Designing a minibinder against a YubB ferredoxin-like domain

A phenylalanine stands out from a helix of the target, a bacterial YubB ferredoxin-like domain-containing protein, offering a nonpolar ring amid glutamates and aspartates. A 93-residue minibinder faces this helix and the nearby loops, mostly with its strands. All structures and effects described here are computed predictions, not measurements.

Target sequence: MGFSTIYLKPFRFDRVIDTEHAEVLFEFSDTEHEDENGEPGGDGKPPTYYCQWIPTEDRAGLEWDKNEKFYHGKEWLEYLIERFIEPWGYKLNGEVPWYIDDFEQAGMLTVKDNIVSEEPRDIEAIKSEYGQIDLYGS

Starting binder sequence: QPPREIKRKISSAGVEVIAEQDGDKLIITVTLPDGRVYTETFTIKQDEKNGRQAFHVDVPYYVVVVLAHGKPDEPFSSAQIRVFPKVDPELLQ

Computed backbone of the complex, before any changes:
Amino acid sequence: MGFSTIYLKPFRFDRVIDTEHAEVLFEFSDTEHEDENGEPGGDGKPPTYYCQWIPTEDRAGLEWDKNEKFYHGKEWLEYLIERFIEPWGYKLNGEVPWYIDDFEQAGMLTVKDNIVSEEPRDIEAIKSEYGQIDLYGS
Amino acid sequence: QPPREIKRKISSAGVEVIAEQDGDKLIITVTLPDGRVYTETFTIKQDEKNGRQAFHVDVPYYVVVVLAHGKPDEPFSSAQIRVFPKVDPELLQ
């Protein structure tokens, strides 16, 4: 049993990324990741088994794939920036509201020129301003 | 028996992609906005540890990436599709 974090907006790159780079990021999202001991996460290692940040189809942004149970979204974003985005020479930016109904939690995940930060927010304020996504129907 | 549709998507650019399974084959059909149709067939590798596979279909102006997966002993149950333009998206508008 798990929970889902709903991310309501995409992040944006400072330019349209190369098609090959978009393919790499998309395929990376479908790879099961683990450390040398079969554990996700760690210093320079992926945070969990799956990263659900994928490129937008216009290749200008990075968004949640809208599949359930995306854990450690902030840590995954930092991983992608360190391993791919920054070395490729792109800058990611955006203010992405999120919420988790199961825990009545919400926040703003912010990237400013590849620097990630996060601040808590009121869940009703987030839903009122940015809307909701229903993964399962009512 | 006809192939089983796993996923159908129409991209924001109007490219239609259909992924279908026929036994150990994955059939990807791409229809461009102008009506041209491209079909590629791939042999699915059945891996006991991992049912995830990525497929690429190269068509005029776009590359289509299909991420499909299933489990041993069952057909592919899901897929994700992205349609990436090969050139600057503004030039395709």

Each candidate mutates the best binder so far, called the incumbent, and is compared with it. Mutations carry forward only when a candidate becomes the incumbent.

The first candidate is p.Ser11Lys + p.Ala54Phe + p.Gln80Leu + p.Ile81Met. On the binder's strands, Ala54 rests against target Glu27 and Gln80 against target Phe26, while Ser11 and Ile81 only graze the site. Would this candidate lose grip?

Result: Yes, its predicted grip loosens greatly, and it has no reliable placement. A ring at position 54 may crowd the target helix, but no mutation can be singled out.

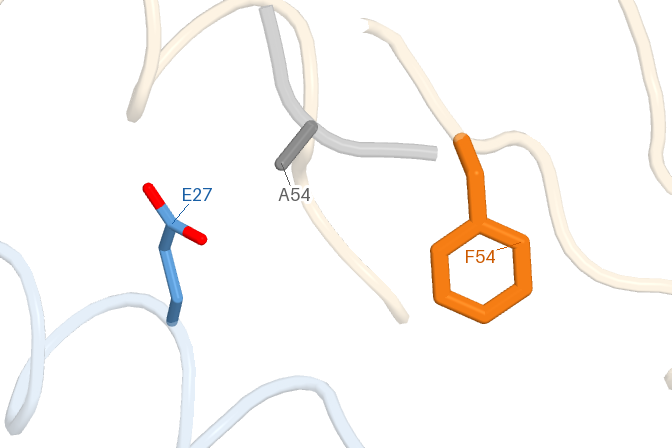
Close-up of p.Ala54Phe near target Glu27, overlaid on the incumbent's pose, with the old side chain gray, the new one orange and target residues blue. Dashes in these pictures mark polar contacts in a single prediction; the discussion ignores those that don't recur across predictions.

Binder Arg52, on strand 5, forms a salt bridge with target Asp30 and a hydrogen bond with target Tyr50. Val65 touches target Phe26, the Val83 backbone bonds to target Glu57, and Lys86 is peripheral. Is binding up, down or flat after p.Arg52Glu + p.Val65Met + p.Val83Trp + p.Lys86Leu?

Result: Far down, in the prediction. No dependable pose emerges, and repulsion between Glu52 and target Asp30 is one possible contributor.

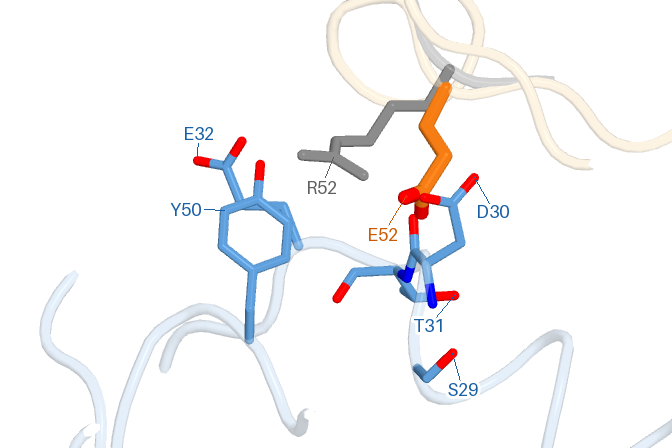
Overlay of p.Arg52Glu on the incumbent's pose, near target Asp30, Glu32 and Tyr50.

Binder Arg82, on strand 7, lies against target Phe26, Ile54 and Glu57, bonds to the target's Pro55 backbone and pairs with its Glu63. Would p.Arg82Tyr be a gain or a loss?

Result: A large predicted loss, leaving the pose uncertain. Tyrosine probably cannot replace a flexible, positive side chain in these acidic surroundings.

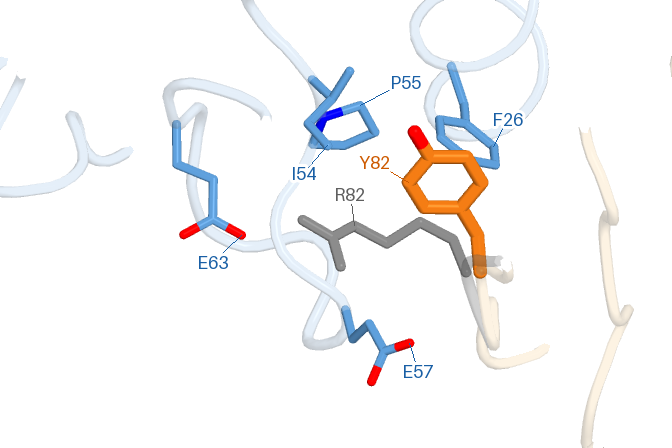
Overlay of p.Arg82Tyr on the incumbent's pose, near target Phe26, Pro55 and Glu63.

Binder Phe84, also on strand 7, nestles among target Ala22, Glu23, Phe26, Pro55, Glu57 and Arg59. Gln80 touches target Phe26, Ile81 is marginal, and Glu90 has no lasting contact. Would p.Gln80Arg + p.Ile81Tyr + p.Phe84Arg + p.Glu90Asp loosen the grip?

Result: Yes, the modelled grip loosens sharply, with no trustworthy pose. Exchanging the enclosed ring at 84 for a charge is a plausible cause, though it is not isolated.

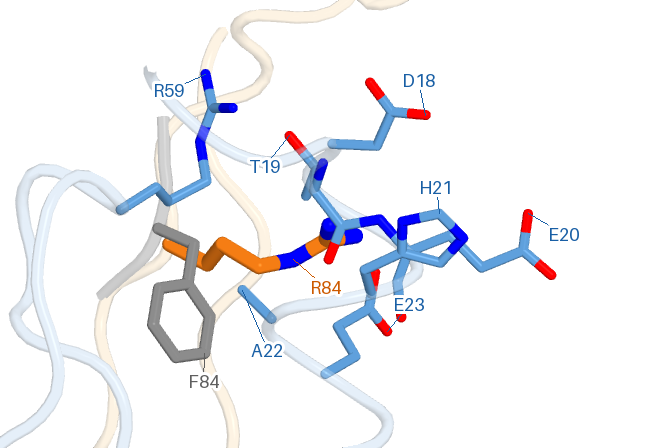
Overlay of p.Phe84Arg on the incumbent's pose, near target Ala22, Glu23 and Arg59.

The mutation p.Arg82Val puts a short, branched residue where the binder's arginine reaches target Phe26, Pro55 and Glu63. Is binding up, down or flat?

Result: Predicted binding is far down, and the placement is unresolved. Since both valine and tyrosine fail here, nonpolar contact alone seems a poor substitute for arginine's reach and charge.

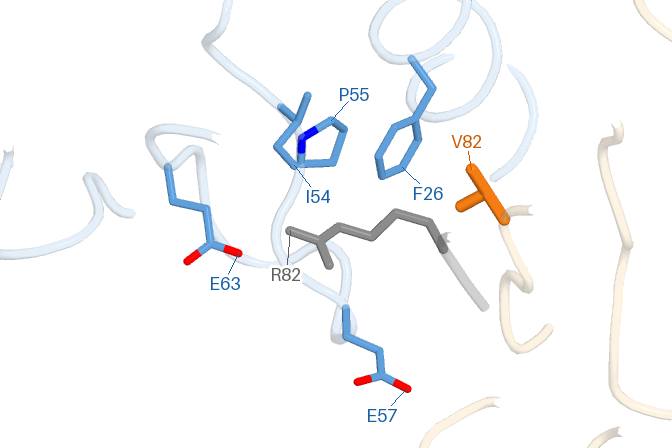
Close-up of p.Arg82Val with target Phe26, Ile54 and Glu63.

In the binder loop after strand 7, the Val87 backbone bonds to target Arg59 and Pro89 leans on target Val16 and Asp58. Lys86 and Asp88 only brush the target. Would p.Lys86Phe + p.Val87Thr + p.Asp88Glu + p.Pro89Lys be a gain or a loss?

Result: A large computed loss, without a reliable pose. Rewriting the loop, including its rigid proline, may disturb the shape that presents its backbone to the target.

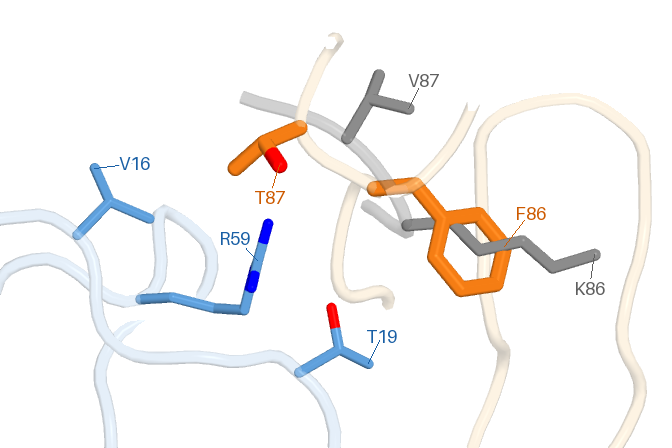
Close-up of p.Val87Thr + p.Lys86Phe with target Val16, Thr19 and Arg59.

Binder Gln80 rests on target Phe26. If p.Gln80Tyr were made, would the binder lose grip?

Result: No, its predicted grip stays about the same, and the incumbent remains. Tyr80 only skims target Phe26, Asp30 and Asn67, so the extra ring apparently adds little. Binder Ser12 gains a backbone hydrogen bond to target Glu57, while Arg52 lets go of target Tyr50.

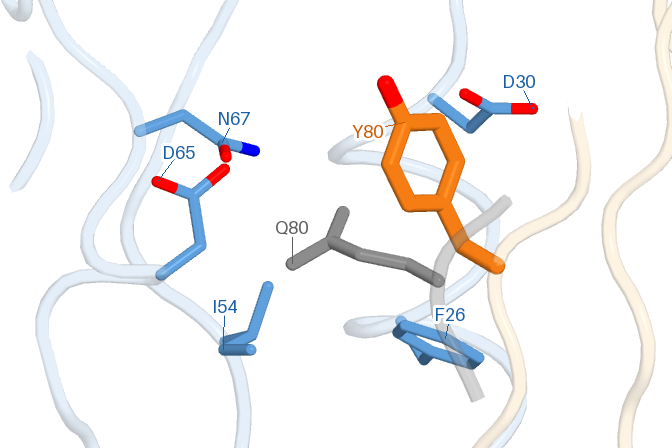
Close-up of p.Gln80Tyr with target Phe26, Asp30 and Asn67.

Binder Ser12 grazes target Glu57, Arg52 pairs with target Asp30, and Arg82 and Phe84 both meet target Phe26. Is binding up, down or flat after p.Ser12Ala + p.Arg52Gln + p.Arg82His + p.Phe84Arg?

Result: Far down, as computed, with no settled pose. Removing salt-bridging arginines along with the ring probably strips away too much of the interface.

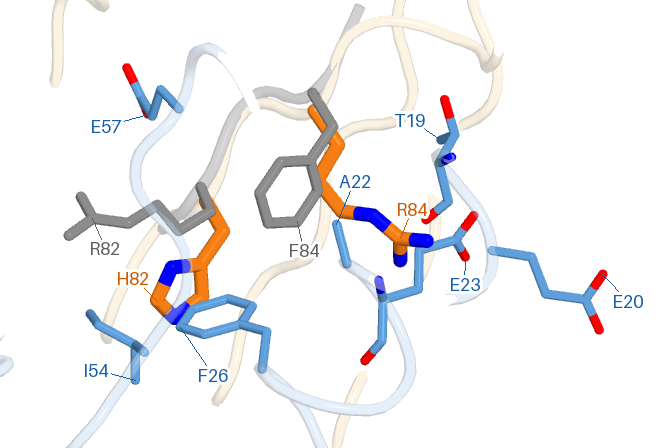
Overlay of p.Phe84Arg + p.Arg82His on the incumbent's pose, near target Glu23, Phe26 and Glu57.

Binder Val65, on strand 6, touches target Phe26, and Phe84 sits between the target's helix and its Glu57 loop. Would p.Val65Ile + p.Phe84Glu be a gain or a loss?

Result: A large predicted loss, and the pose is uncertain. Glutamate likely fits poorly between target Glu23 and Glu57; the isoleucine's share is unknown.

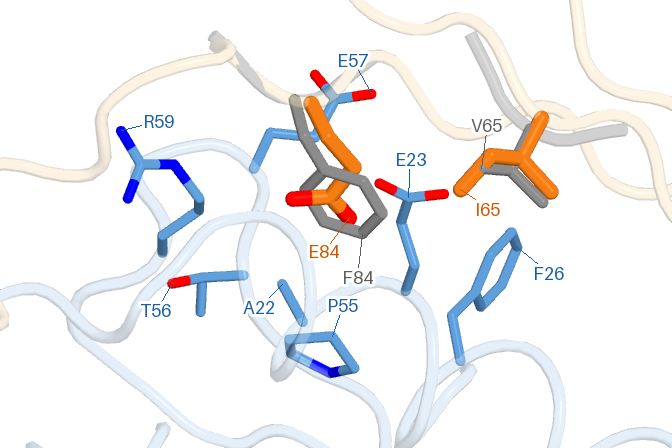
Overlay of p.Phe84Glu + p.Val65Ile on the incumbent's pose, near target Glu23, Phe26 and Glu57.

Binder Lys9, on strand 1, forms a salt bridge with target Glu57, and Gln80 touches target Phe26. Would p.Lys9Tyr + p.Gln80Arg loosen the grip?

Result: No, the predicted grip tightens, and this candidate becomes the incumbent. Tyr9 lies against target Glu57 and hydrogen-bonds to it. Arg80 still touches target Phe26 and adds salt bridges to target Asp30 and Asp65. Binder Ser12 gains a backbone bond to target Glu57, while Arg82 loses its bond to target Pro55. Either mutation could explain the gain.

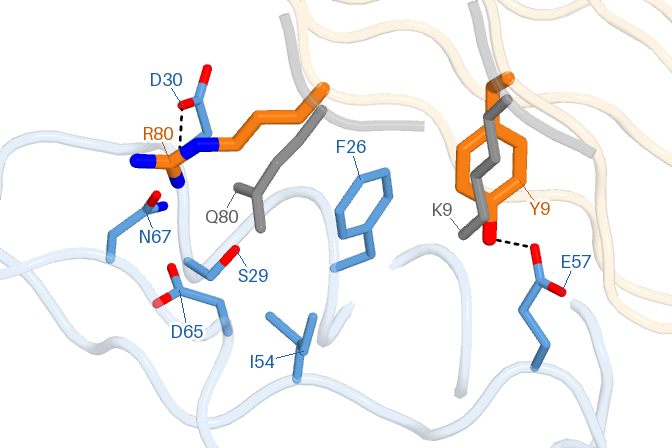
Close-up of p.Lys9Tyr + p.Gln80Arg with target Phe26, Asp30, Glu57 and Asp65.

Binder Leu67, on strand 6, fits against Phe26, Glu27 and Asp30 of the target helix. Is binding up, down or flat after p.Leu67Phe?

Result: Down, in the prediction. The ring reaches the same residues, but binder Tyr9 and Phe84 no longer rest on target Glu57, nor Ala54 on target Glu27. The added bulk may shift how the binder sits.

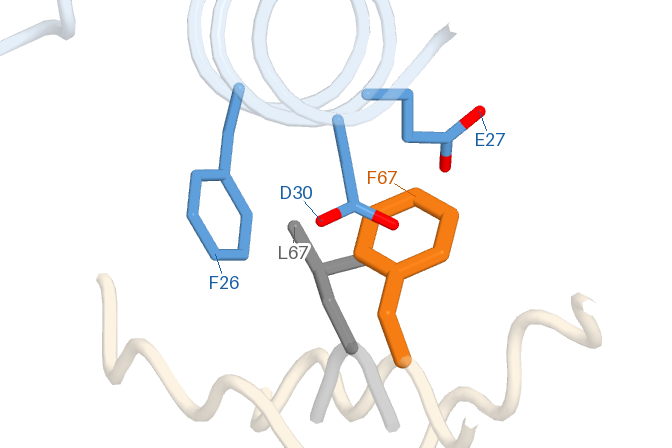
Close-up of p.Leu67Phe with target Phe26, Glu27 and Asp30.

Binder Leu67 and Phe84 both contact target Phe26, while in the loop Asp88 grazes target Arg59 and Leu91 has no stable contact. Would p.Leu67Glu + p.Phe84Tyr + p.Asp88Tyr + p.Leu91Glu be a gain or a loss?

Result: A large modelled loss, with no dependable placement. Glu67 may repel target Glu27 and Asp30, and a hydroxyl at 84 may lack room, but these effects cannot be separated.

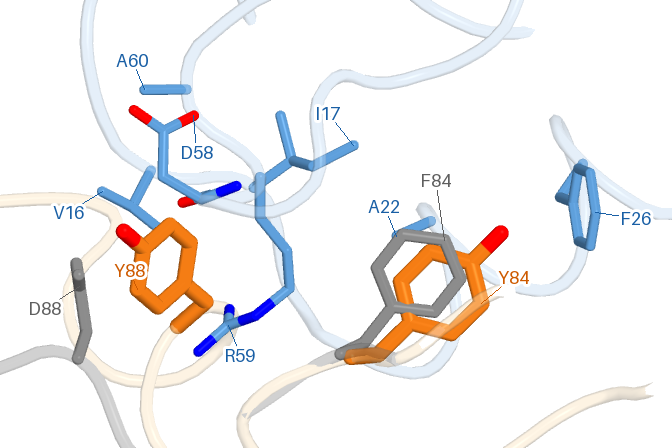
Overlay of p.Phe84Tyr + p.Asp88Tyr on the incumbent's pose, near target Ala22, Phe26 and Arg59.

Binder Phe84 spans from target Ala22 and Phe26 to target Pro55 and Glu57. If p.Phe84Ile were made alone, would the binder lose grip?

Result: Yes, its predicted grip loosens greatly. Ile84 touches target Thr19, Ala22, Glu23 and Arg59 but misses the target's Phe26, Pro55 and Glu57, and binder Tyr9 stops resting on that glutamate. Being hydrophobic seems insufficient here without the ring's length and flat shape.

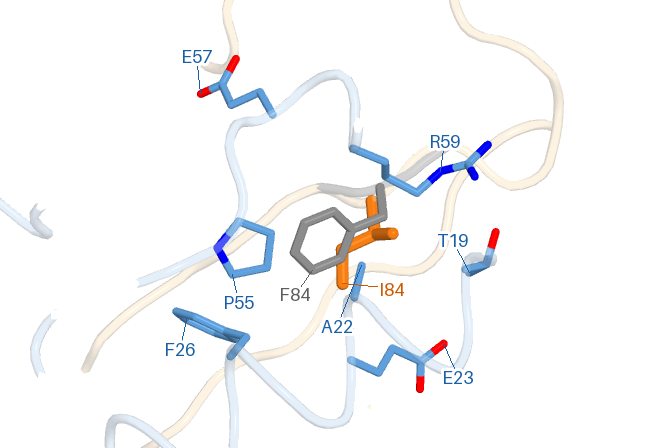
Close-up of p.Phe84Ile with target Ala22, Phe26, Pro55 and Arg59.

Binder Gln46 lies in a loop without lasting target contact, and Leu67 meets target Phe26, Glu27 and Asp30. Is binding up, down or flat after p.Gln46Arg + p.Leu67Thr?

Result: Computed binding is down. Thr67 touches and hydrogen-bonds to target Asp30 but leaves target Phe26 and Glu27, and Tyr9 no longer leans on target Glu57. Arg46 finds no steady partner, so lost nonpolar contact at 67 is the likelier cause.

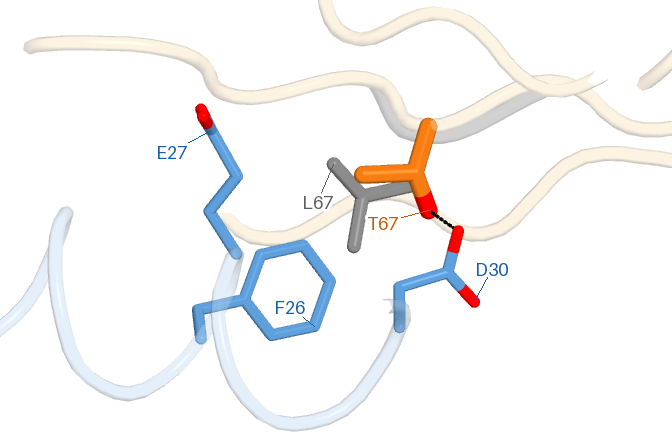
Close-up of p.Leu67Thr with target Phe26, Glu27 and Asp30.

Binder Arg80 touches target Phe26 and pairs with target Asp30 and Asp65. Would the reversion p.Arg80Gln be a gain or a loss?

Result: Neither one; predicted binding is about the same, and the incumbent keeps Arg80. Gln80 stays on target Phe26 and hydrogen-bonds to target Asn67, while Phe84 loses contact with target Glu23. The salt bridges appear dispensable, which points to Tyr9 as the main source of the earlier gain.

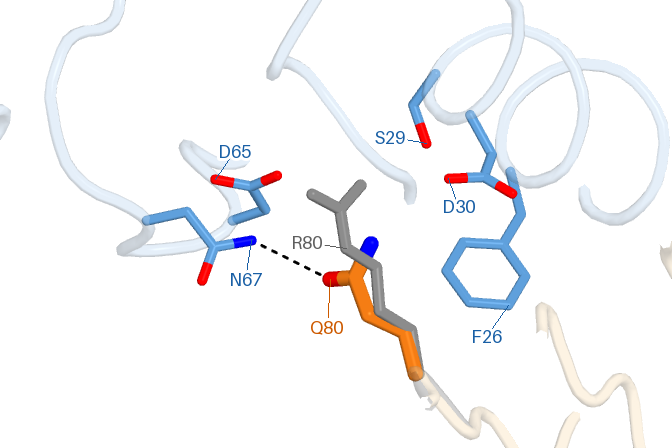
Close-up of p.Arg80Gln with target Phe26, Asp30, Asp65 and Asn67.

Binder Val83, on strand 7, hydrogen-bonds through its backbone to target Glu57. Would p.Val83Ala loosen the grip?

Result: No, the modelled grip tightens, making this the incumbent. Ala83 only brushes target Glu57, and Tyr9 stops resting on it. Binder Lys49 loses a salt bridge to target Glu34, and Val63 shifts from target Glu23 to target Thr19. These contacts do not explain the improvement.

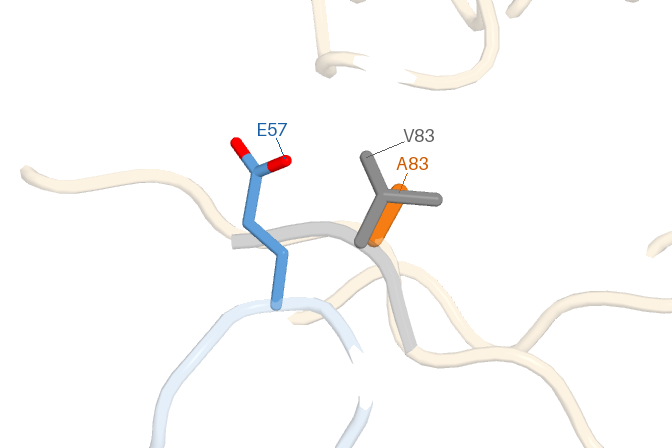
Close-up of p.Val83Ala with target Glu57.

Binder Ser12, in a loop, hydrogen-bonds to target Glu57, which Ala83 grazes. Arg52 engages target Asp30 and Tyr50, and Gln46 has no steady partner. Is binding up, down or flat after p.Ser12Glu + p.Gln46Arg + p.Arg52Lys + p.Ala83Val?

Result: Up, in the prediction, and all four mutations carry forward. Lys52 keeps hydrogen bonds to target Tyr50 and the target's Asp30 backbone, without the salt bridge, and Arg46 remains unengaged. Glu12 keeps a backbone bond to target Glu57 despite their like charges. Binder Val83 regains its bond to that glutamate, Tyr9 and Arg82 settle against it, and Val63 returns to target Glu23. A closer fit around target Glu57 may help, but no single mutation earns the credit.

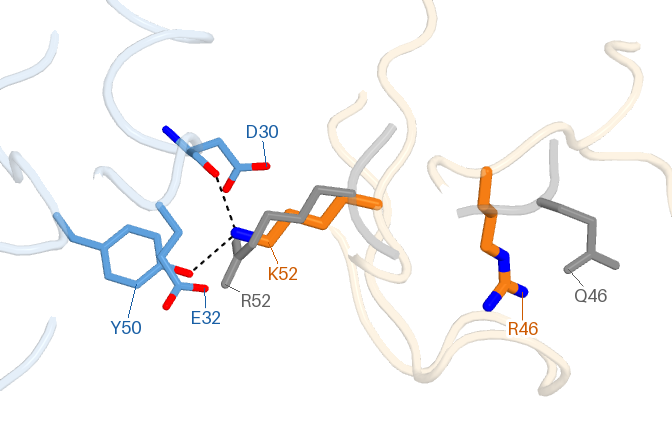
Close-up of p.Arg52Lys + p.Gln46Arg with target Asp30, Glu32 and Tyr50.

Binder Lys52 bonds to target Asp30 and Tyr50, and Leu67 lies along target Phe26, Glu27 and Asp30. Would p.Lys52Arg + p.Leu67Ile be a gain or a loss?

Result: A large predicted loss. Arg52 restores the salt bridge to target Asp30 but drops the bond to target Tyr50. Ile67 keeps leucine's partners, and Val65 gains contact with target Glu27. Such modest changes hardly explain the drop, though arginine's presence in earlier incumbents casts suspicion on isoleucine's different branching.

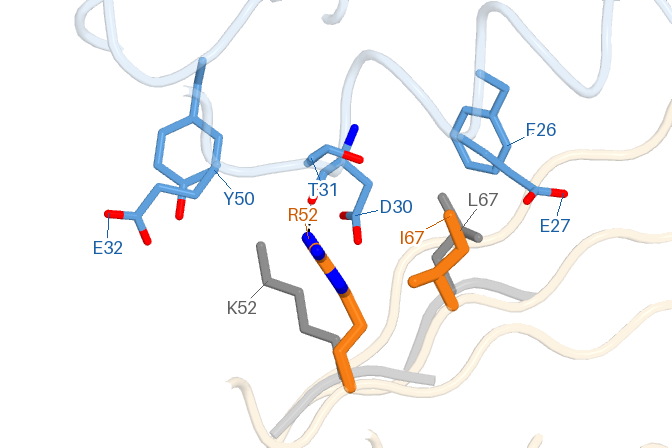
Close-up of p.Leu67Ile + p.Lys52Arg with target Phe26, Asp30 and Tyr50.

Binder Arg82 and Phe84 both meet target Phe26 and Glu57, the Pro85 backbone bonds to target Thr19 and Arg59, and Ala68 has no lasting contact. Would p.Ala68Gly + p.Arg82Lys + p.Phe84Arg + p.Pro85Val loosen the grip?

Result: Yes, the expected grip loosens greatly, and no reliable pose remains. Losing the ring at 84 is again a likely contributor, and glycine may also weaken strand 6.

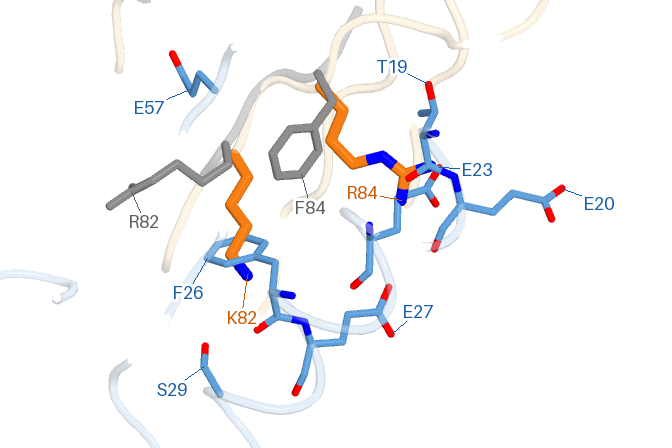
Overlay of p.Phe84Arg + p.Arg82Lys on the incumbent's pose, near target Glu23, Phe26 and Glu57.

The best design overall differs from the start by p.Lys9Tyr + p.Ser12Glu + p.Gln46Arg + p.Arg52Lys + p.Gln80Arg. Its predicted binding is far better, and its interface is modelled with confidence.

Final binder sequence: QPPREIKRYISEAGVEVIAEQDGDKLIITVTLPDGRVYTETFTIKRDEKNGKQAFHVDVPYYVVVVLAHGKPDEPFSSARIRVFPKVDPELLQ

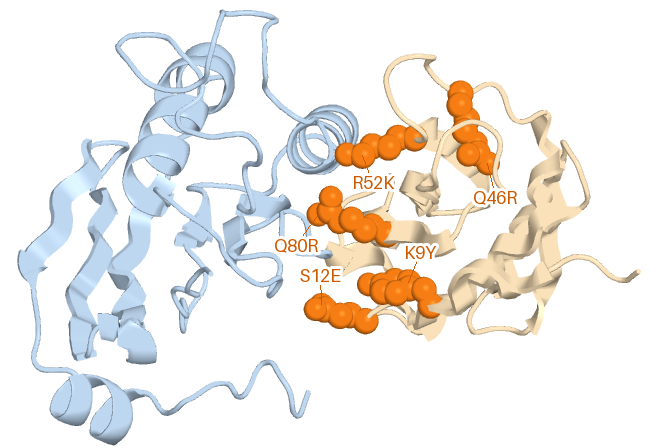
The final complex, with the target pale blue, the binder pale orange and side chains that differ from the start as orange spheres.

What does this target want from a binder? The predictions favor covering target Phe26 with a phenylalanine at binder position 84, a long, positive arginine at 82 and a medium-sized, nonpolar leucine at 67. They also favor a tyrosine at 9 that both touches and hydrogen-bonds to target Glu57. The best design has a hydrogen-bonding lysine at 52 beside target Asp30 and Tyr50, and backbone bonds from binder residues 83, 85 and 87 to the target loop carrying Glu57 and Arg59. Position 80 is permissive, accepting glutamine, arginine or tyrosine, and both alanine and valine appear at 83 in improved designs.

The predictions disfavor isoleucine at 84, tyrosine or valine at 82, and a bulky ring at 67. Every other replacement at those positions also fares poorly, as do acidic residues facing target Asp30 and a rewritten binder loop at 86 to 89, though that evidence comes only from combined mutations. Acidic as this site is, the predictions favor a close fit over extra salt bridges.